# Side-chain replacements in a minibinder against ZapE

The target is cell division protein ZapE from Gammaproteobacteria.

Target sequence: MYLHPIDSTTDQKLKQNFADLAPDQRVMETDAVLTILDRELRVKRMAEDVVWFEFKELCGGPRSAFDYVEIAKLFHAIILSDVPAMDDLHNDQARRFISLIDEFYDRRVKLIVAAAVEVSAIYAGQQLAFEFERTQSRLIEMQSHNYLCREHLA

Starting binder sequence: SRVAEEIERLLAQGAEGVEDGRFFALDRLAYLFVRLREELSGEEAERYRERILELLREFREKHPGDAAADLDIIEAKLREPR

Predicted complex (target, then binder):
């Protein structure tokens, strides 16, 4: 699922999607801390194999493929909220997002995205335009029935 | 071997990444090397590790300040024992 634009209904839709993926609310943690490779990440919600991150926690600071792969191993489904539109002023964040999508896709993570803009408009810069074509294609494929029927690769 | 051939391919892509200023080519190279090195001799793994570290140094020289903190993360992973 890819939600855009972010509006007053988005938060409730994401909460509902989390509940559908992790129905036992007794084991859900809210506003928790997850440690990945000795670095702390804040999560909006977390259950055994489902997690909800804001974009800035995953892509707003230094990260590597090692981080995204570890996250992709632990969670079969991930909600990523507040994904901004990016251009050449945000190329560090865009690089991290490209890596995030690559690693989640490779492990068949079920990804729910809430973004400011439609998938074709996420990146408007020049420096990473070529790389972002693959990322866009993967985001679209990740919404498809065929992708969603695949088993997660822990 | 197939592992060595794969690492050579990733090294070539990493070198192109250094030329073009593309950090994620180095990121993927480092990640896959750490996974694949278990199938190499210790001597082979050390030679490839040194070549990757050289690419990181070249990237820092050619693109000062670019991805500096992200490069520190992958360098630390490369320096961890197997």
């Amino acid at each position: 699922m890819y939600l855009h634009p972010i509006d007053s209904t988005t938060d409730q839709k994401l909460k509902q999607n989390f509940a559908d993926l992790a129905p036992d609310q007794r084991v859900m943690e809210t506003d928790a801390v997850l440690t990945i490779l000795d670095r702390e990440l804040r999560v909006k919600r977390m259950a055994e194999d489902v997690v909800w991150f804001e974009f800035k926690e995953l892509c707003g600071g230094p990260r590597s493929a090692f981080d995204y792969v570890e996250i992709a191993k632990l969670f079969h489904a991930i909600i990523l909220s507040d994904v901004p539109a990016m251009d050449d002023l945000h190329n560090d964040q865009a690089r991290r997002f490209i890596s995030l999508i690559d690693e989640f896709y490779d492990r068949r993570v079920k990804l729910i995205v809430a973004a400011a803009v439609e998938v074709s408009a996420i990146y408007a810069g020049q420096q990473l335009a070529f790389e972002f074509e693959r990322t866009q294609s993967r985001l679209i494929e990740m919404q498809s029935h065929n992708y969603l029927c695949r088993e997660h690769l822990a | 071997s197939r592992v060595a051939e794969e690492i050579e391919r990733l090294l070539a892509q990493g070198a192109e990444g250094v030329e073009d200023g593309r950090f994620f080519a180095l990121d993927r190279l480092a990640y896959l090397f750490v996974r694949l090195r278990e199938e190499l001799s210790g001597e082979e793994a050390e030679r490839y590790r040194e070549r990757i570290l050289e690419l990181l140094r070249e990237f820092r020289e050619k693109h000062p300040g670019d991805a500096a903190a992200d490069l520190d993360i992958i360098e630390a992973k490369l320096r961890e024992p197997r």

All structures and effects on binding described here are computed, not measured.

## Helix 1 and the contacts around target Pro62

The first mutant has serine in place of Asp20, a residue of binder helix 1 with no persistent target contact. It is predicted to bind on par with the starting design, which remains the incumbent, the best design so far. Serine makes no lasting contact either, so the lost charge probably matters little here.

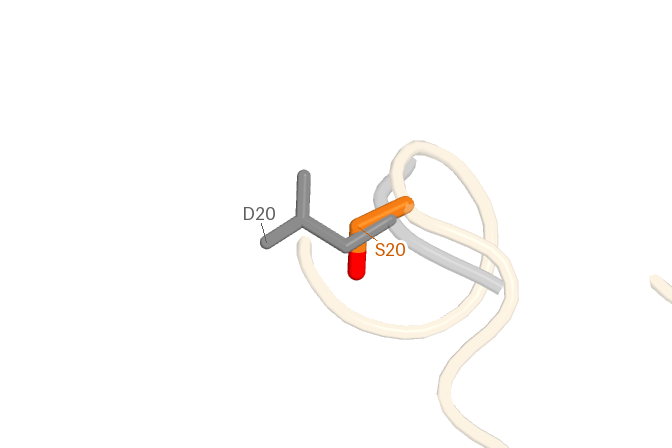
Serine in place of binder Asp20, with the old side chain gray, the new one orange and no target residue (blue in the close-ups) near enough to draw. In every panel, a dashed line is a polar contact in that particular model; the text counts only contacts that most of the models share.

The next mutant puts tryptophan in place of Ala69, which rests against target Pro62 from binder helix 4. The modelled complex is likely far looser than the incumbent's, and the replacement is dropped. The mutant cannot be placed reliably on the target. A spot that suits a methyl group probably has no room for an indole ring.

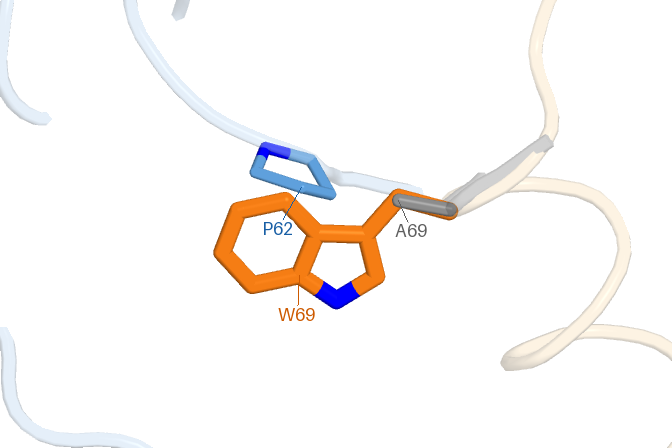
Tryptophan in place of binder Ala69 beside target Pro62, with the mutant overlaid on the earlier pose.

Further along helix 4, alanine stands in place of Ile73, which lies against target Arg39, Pro62 and Arg63. Introducing it is expected to lower binding sharply, and isoleucine stays. No dependable pose emerges. Alanine is presumably too short to cover the proline ring and the aliphatic stems of the arginines.

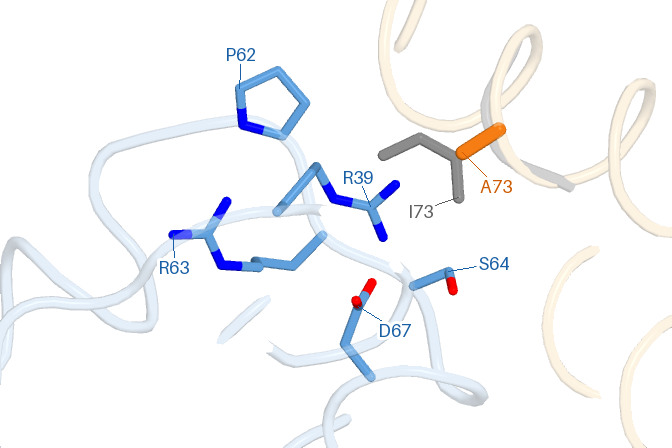
Alanine in place of binder Ile73 near target Arg39, Pro62 and Arg63, overlaid on the earlier pose.

## Position 77, beside target Phe66

Binder Lys77, also in helix 4, lies against the ring of target Phe66, and one mutant has leucine in its place. The predicted consequence is greatly weakened binding, so lysine is retained. The mutant's docking is uncertain. Although leucine is a common partner for aromatic rings, its branched shape or lack of a polar tip may suit this spot poorly.

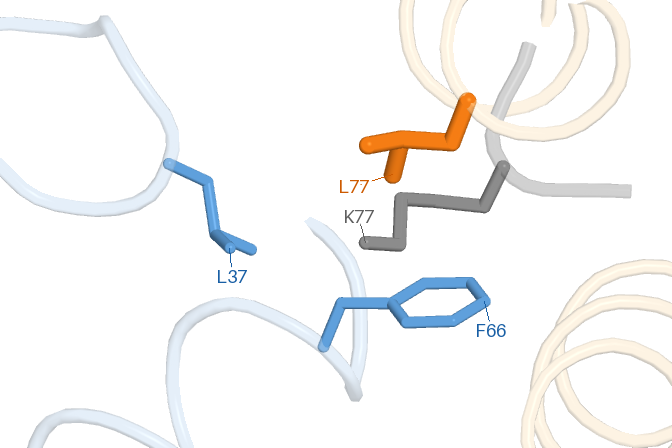
Leucine in place of binder Lys77, with target Leu37 and Phe66.

Phenylalanine in place of Lys77 sets an aromatic ring where the lysine meets target Phe66. Bearing this replacement, the binder is predicted to bind less strongly than the incumbent, which stands. The loss is smaller than with leucine, but the pose is again unresolved. Hydrophobic bulk alone appears insufficient here.

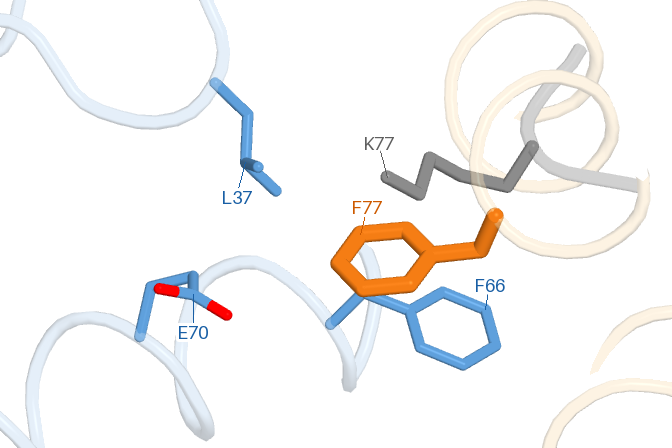
Phenylalanine in place of binder Lys77, with target Leu37, Phe66 and Glu70.

Serine in place of Lys77 puts a short polar group at the same Phe66 contact. This mutant is predicted to show weaker binding than the incumbent and is set aside. It has no well-defined position on the target. Serine probably lacks the reach to touch the ring, so polarity alone does not seem to suffice either.

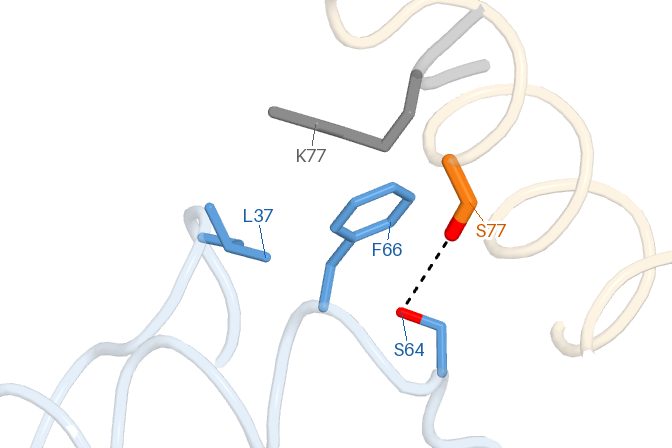
Serine in place of binder Lys77, with target Leu37, Ser64 and Phe66.

## Helix 4 and the loop before it

Lysine in place of binder Ile73 alters the contact with target Arg39, Pro62 and Arg63. The computed complex is likely much looser than with the incumbent, and the replacement is not kept. No trustworthy arrangement of the chains is found. Lysine gives up the branched nonpolar shape of isoleucine and brings a positive charge toward the arginines, and either change could be responsible.

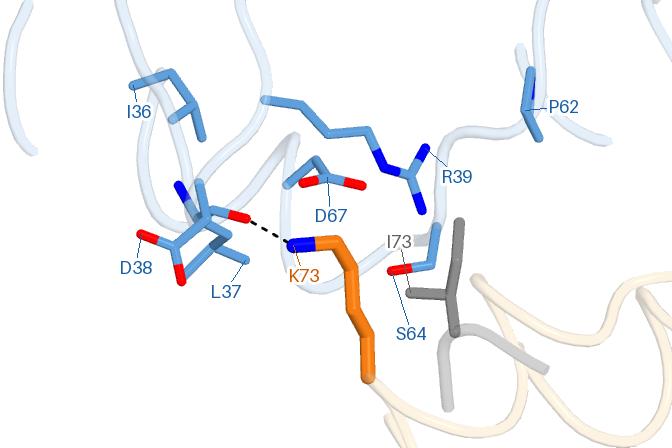
Lysine in place of binder Ile73, with target residues including Asp38, Arg39, Pro62 and Asp67.

In the loop before helix 4, binder Ala67 only grazes target Arg95. Introducing isoleucine in its place is expected to leave binding essentially intact, and the incumbent is unchanged. Isoleucine brushes target Asp92 and Arg95, while binder Ile74 loses its contact with target Phe66. The position seems peripheral enough to accept a larger side chain without profiting from it.

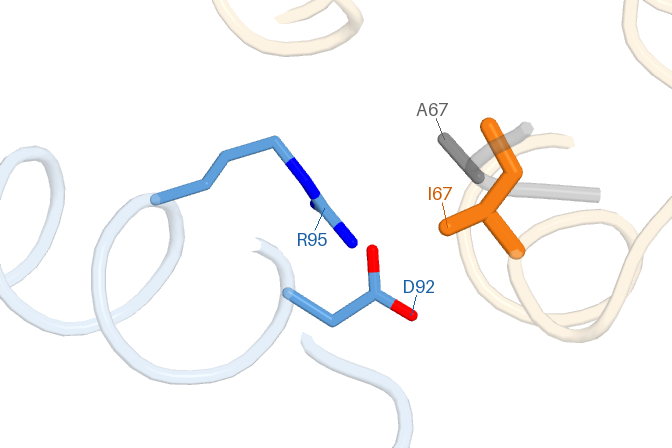
Isoleucine in place of binder Ala67, with target Asp92 and Arg95.

Binder Asp70, in helix 4, touches target Pro62, hydrogen-bonds to the backbone of Arg63 and forms a salt bridge with Arg96. With methionine in its place, the computed consequence is severely weakened binding, and aspartate stays. The binding mode becomes uncertain. Methionine can supply nonpolar contact but cannot reproduce the carboxylate's polar interactions, which probably help anchor the helix.

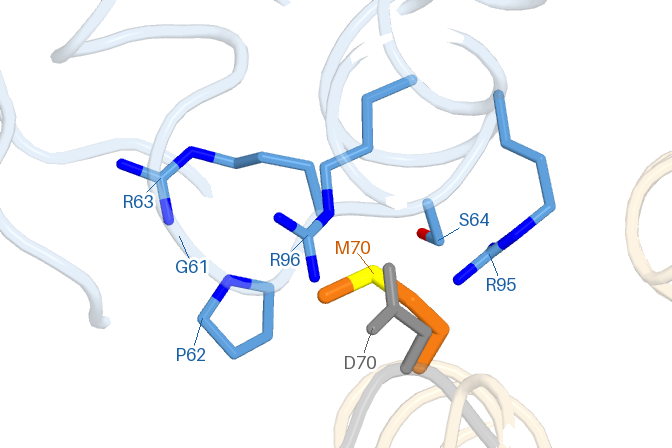
Methionine in place of binder Asp70 near target Pro62, Arg63, Arg95 and Arg96, overlaid on the earlier pose.

## Helix 2, with sites in helices 1 and 4

Tyr31 of binder helix 2 covers target Ala65, Phe66 and Val69. With asparagine in its place, the binder is predicted to bind far less strongly, so the mutant is discarded. Its placement on the target is unreliable. A small polar amide is presumably a poor substitute for a broad ring over this hydrophobic patch.

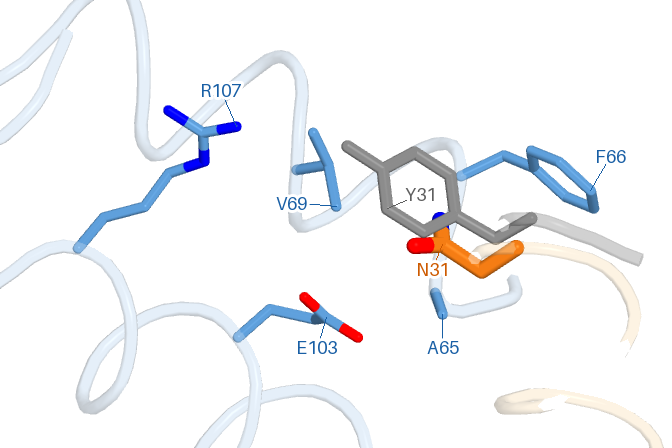
Asparagine in place of binder Tyr31, with target Ala65, Phe66, Val69, Glu103 and Arg107.

Another mutant carries glutamate in place of Gln13, which sits in binder helix 1 and has no lasting contact with the target. It is expected to bind about as well as the incumbent and is not carried forward. Glutamate also stays clear of the target, which probably explains why the charge is tolerated. Elsewhere, binder Phe24 gains a contact with target Arg95, to no evident benefit.

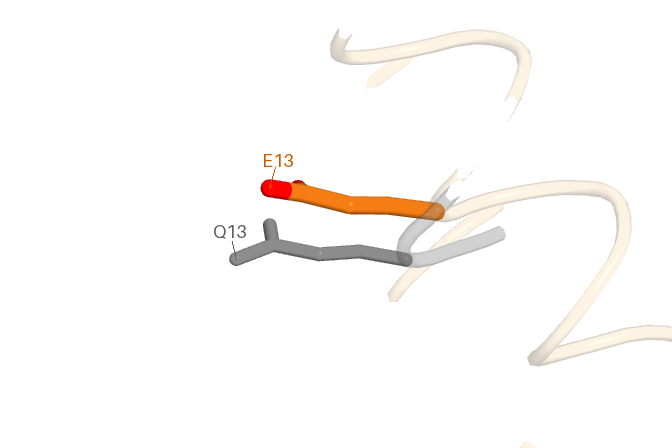
Glutamate in place of binder Gln13, with no target residue close enough to show.

Glycine in place of Ala30 removes the methyl group that binder helix 2 presents to target Phe66. The modelled complex is likely looser than the incumbent's, and alanine is kept. The mutant does not settle into a clear pose. Glycine may cost both the contact with the ring and some helix stability.

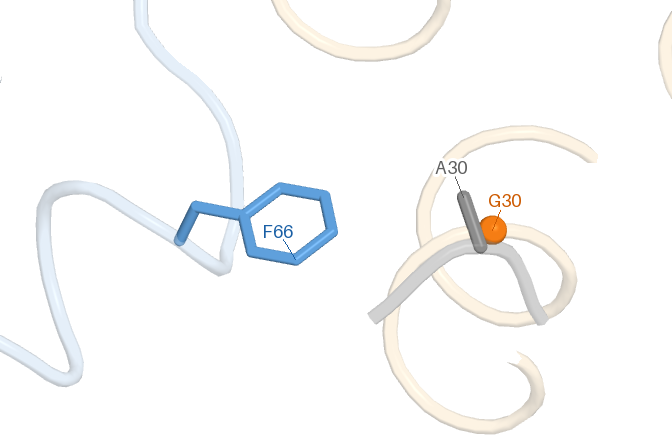
Glycine in place of binder Ala30, beside target Phe66.

Phe23, in binder helix 2, lies against target Arg95. Introducing aspartate in its place is predicted to lower binding greatly, and the incumbent stands. No credible pose is obtained, even though aspartate could in principle pair with arginine. This suggests that a broad surface against Arg95 matters more here than an opposite charge.

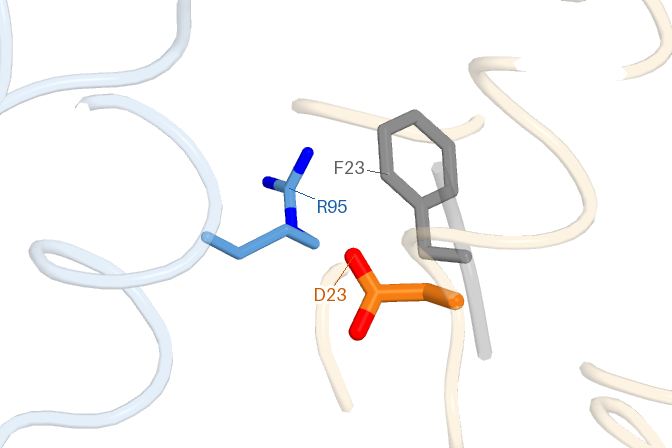
Aspartate in place of binder Phe23, beside target Arg95.

Back in helix 4, tyrosine in place of binder Ala69 changes the contact with target Pro62. The predicted consequence is much weaker binding, so the replacement is dropped. As with tryptophan, the docking is indeterminate. The two results suggest that the helix approaches Pro62 too closely to admit an aromatic ring.

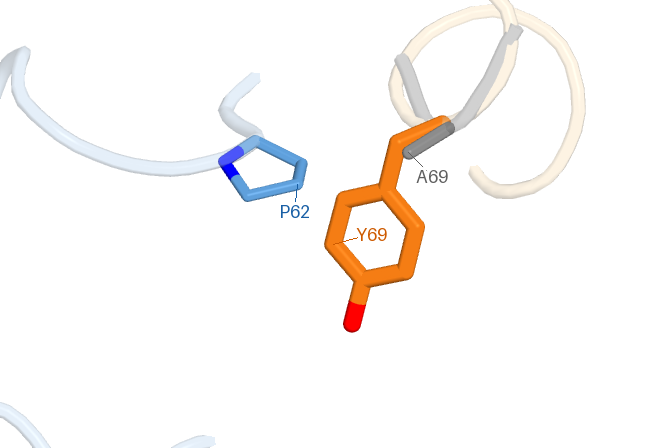
Tyrosine in place of binder Ala69 beside target Pro62, overlaid on the earlier pose.

Leucine in place of binder Ala30 enlarges the side chain facing target Phe66. Bearing it, the binder is predicted to bind less strongly, and the starting design is still the incumbent. The pose is again in doubt. Since glycine also fares worse than alanine, the space beside the ring seems to fit about one methyl group.

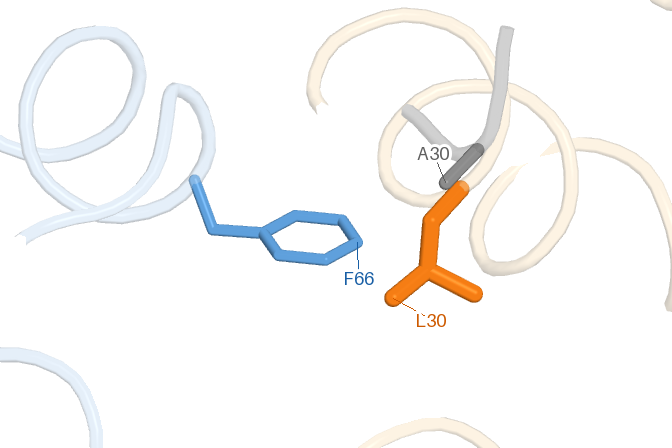
Leucine in place of binder Ala30, beside target Phe66.

## Contacts near target Phe66, Pro62 and Arg95

Histidine in place of binder Lys77 offers another side chain at the contact with target Phe66. This mutant is predicted to show far stronger binding, and it becomes the incumbent. His77 touches target Leu37 as well as Phe66. Elsewhere, binder Phe24 gains contacts with target Arg95 and Leu128, and binder Tyr31 loses the one with target Ala65.

Histidine may succeed by combining a compact, flat ring with polar nitrogens. Leucine and phenylalanine lack the polarity, serine lacks the reach, and lysine has both but is flexible. The contacts alone do not account for the size of the gain.

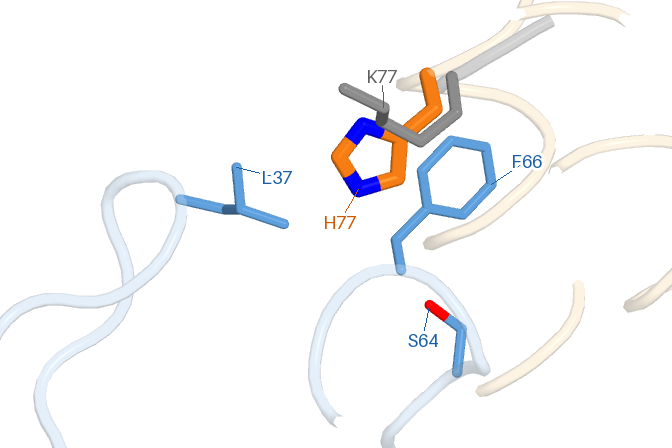
Histidine in place of binder Lys77, with target Leu37, Ser64 and Phe66.

With His77 carried forward, the next mutant has proline in place of binder Ile73, the partner of target Arg39, Pro62 and Arg63. The computed complex is likely far looser than the incumbent's, so isoleucine remains. No reliable pose results. Like alanine and lysine, proline lacks isoleucine's branched nonpolar side chain, and it may also distort helix 4.

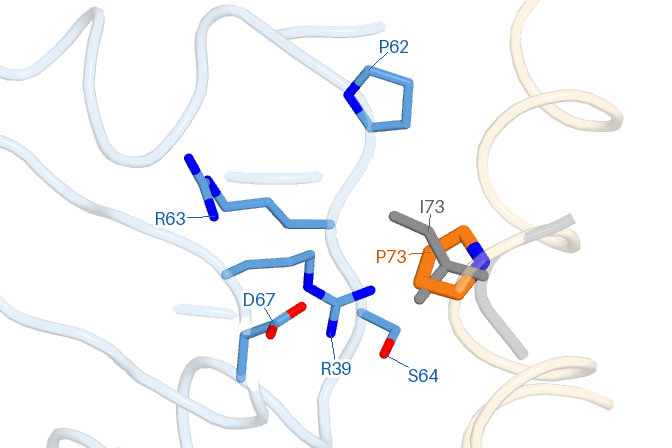
Proline in place of binder Ile73, with target residues including Arg39, Pro62 and Arg63.

In the incumbent, Phe24 of binder helix 2 touches target Arg95, Ile98, Leu128 and Glu131. Introducing leucine in its place is expected to raise binding, and the replacement is kept alongside His77. Leu24 retains the contacts with Arg95 and Ile98 but no longer reaches Leu128 or Glu131. Binder Tyr31 regains target Ala65, while binder Arg22 loses its salt bridge with target Glu131. The smaller side chain may let helix 2 seat better, though the contacts offer no clear explanation.

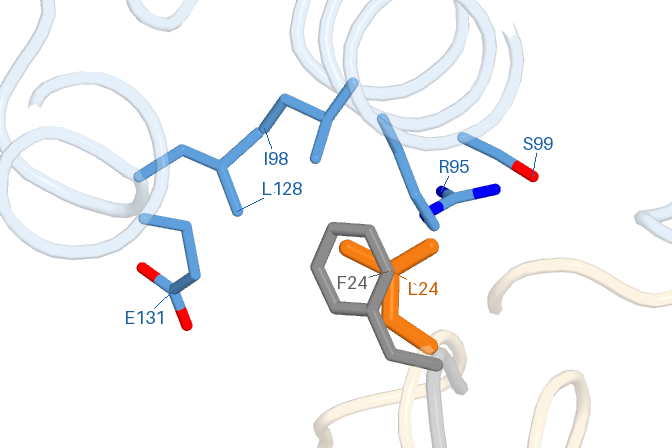
Leucine in place of binder Phe24, with target Arg95, Ile98, Ser99, Leu128 and Glu131.

## The resulting complex

The best design overall has leucine in place of Phe24 and histidine in place of Lys77. It is predicted to bind far more strongly than the starting design, with a well-defined modelled interface. In this complex, His77 keeps its contact with target Phe66, though the one with Leu37 is no longer evident, and binder Asp70 forms salt bridges with target Arg95 and Arg96.

Final binder sequence: SRVAEEIERLLAQGAEGVEDGRFLALDRLAYLFVRLREELSGEEAERYRERILELLREFREKHPGDAAADLDIIEAHLREPR

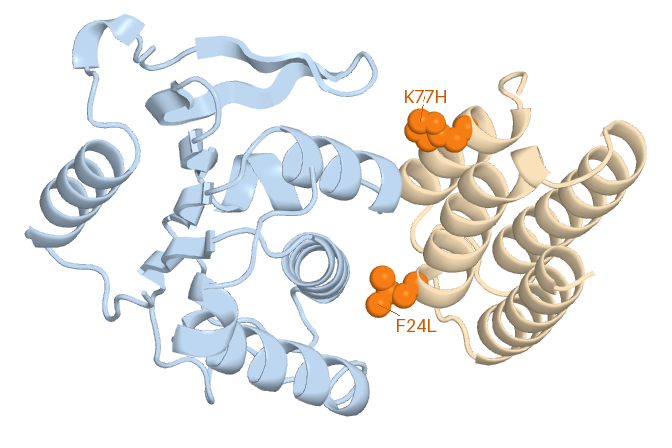
The whole final complex, with the target pale blue, the binder pale orange and the replaced side chains, Leu24 and His77, as orange spheres.

## What the predictions favor against ZapE

The predictions favor a binder that surrounds target Phe66 with closely fitted side chains: a broad ring at binder position 31, alanine at 30 and, best of those tried, histidine at 77. Binder Val34 and Ile74 also touch Phe66, and Asp27 hydrogen-bonds to the backbone of target Ala65, but these residues are not varied.

Around target Pro62, the predictions favor a small residue at binder position 69, a carboxylate at 70 to meet the nearby arginines, and a branched hydrophobic residue at 73. Against target Arg95 and Ile98 they favor nonpolar surface, with phenylalanine at binder position 23 and leucine at 24.

The replacements to avoid, on these predictions, are large aromatics at binder position 69, glycine or leucine at 30, small polar or acidic residues in place of the rings at 23 and 31, methionine at 70, alanine, lysine or proline at 73, and purely hydrophobic or very short side chains at 77. Binder positions 13, 20 and 67 tolerate the replacements tried but gain no predicted binding from them.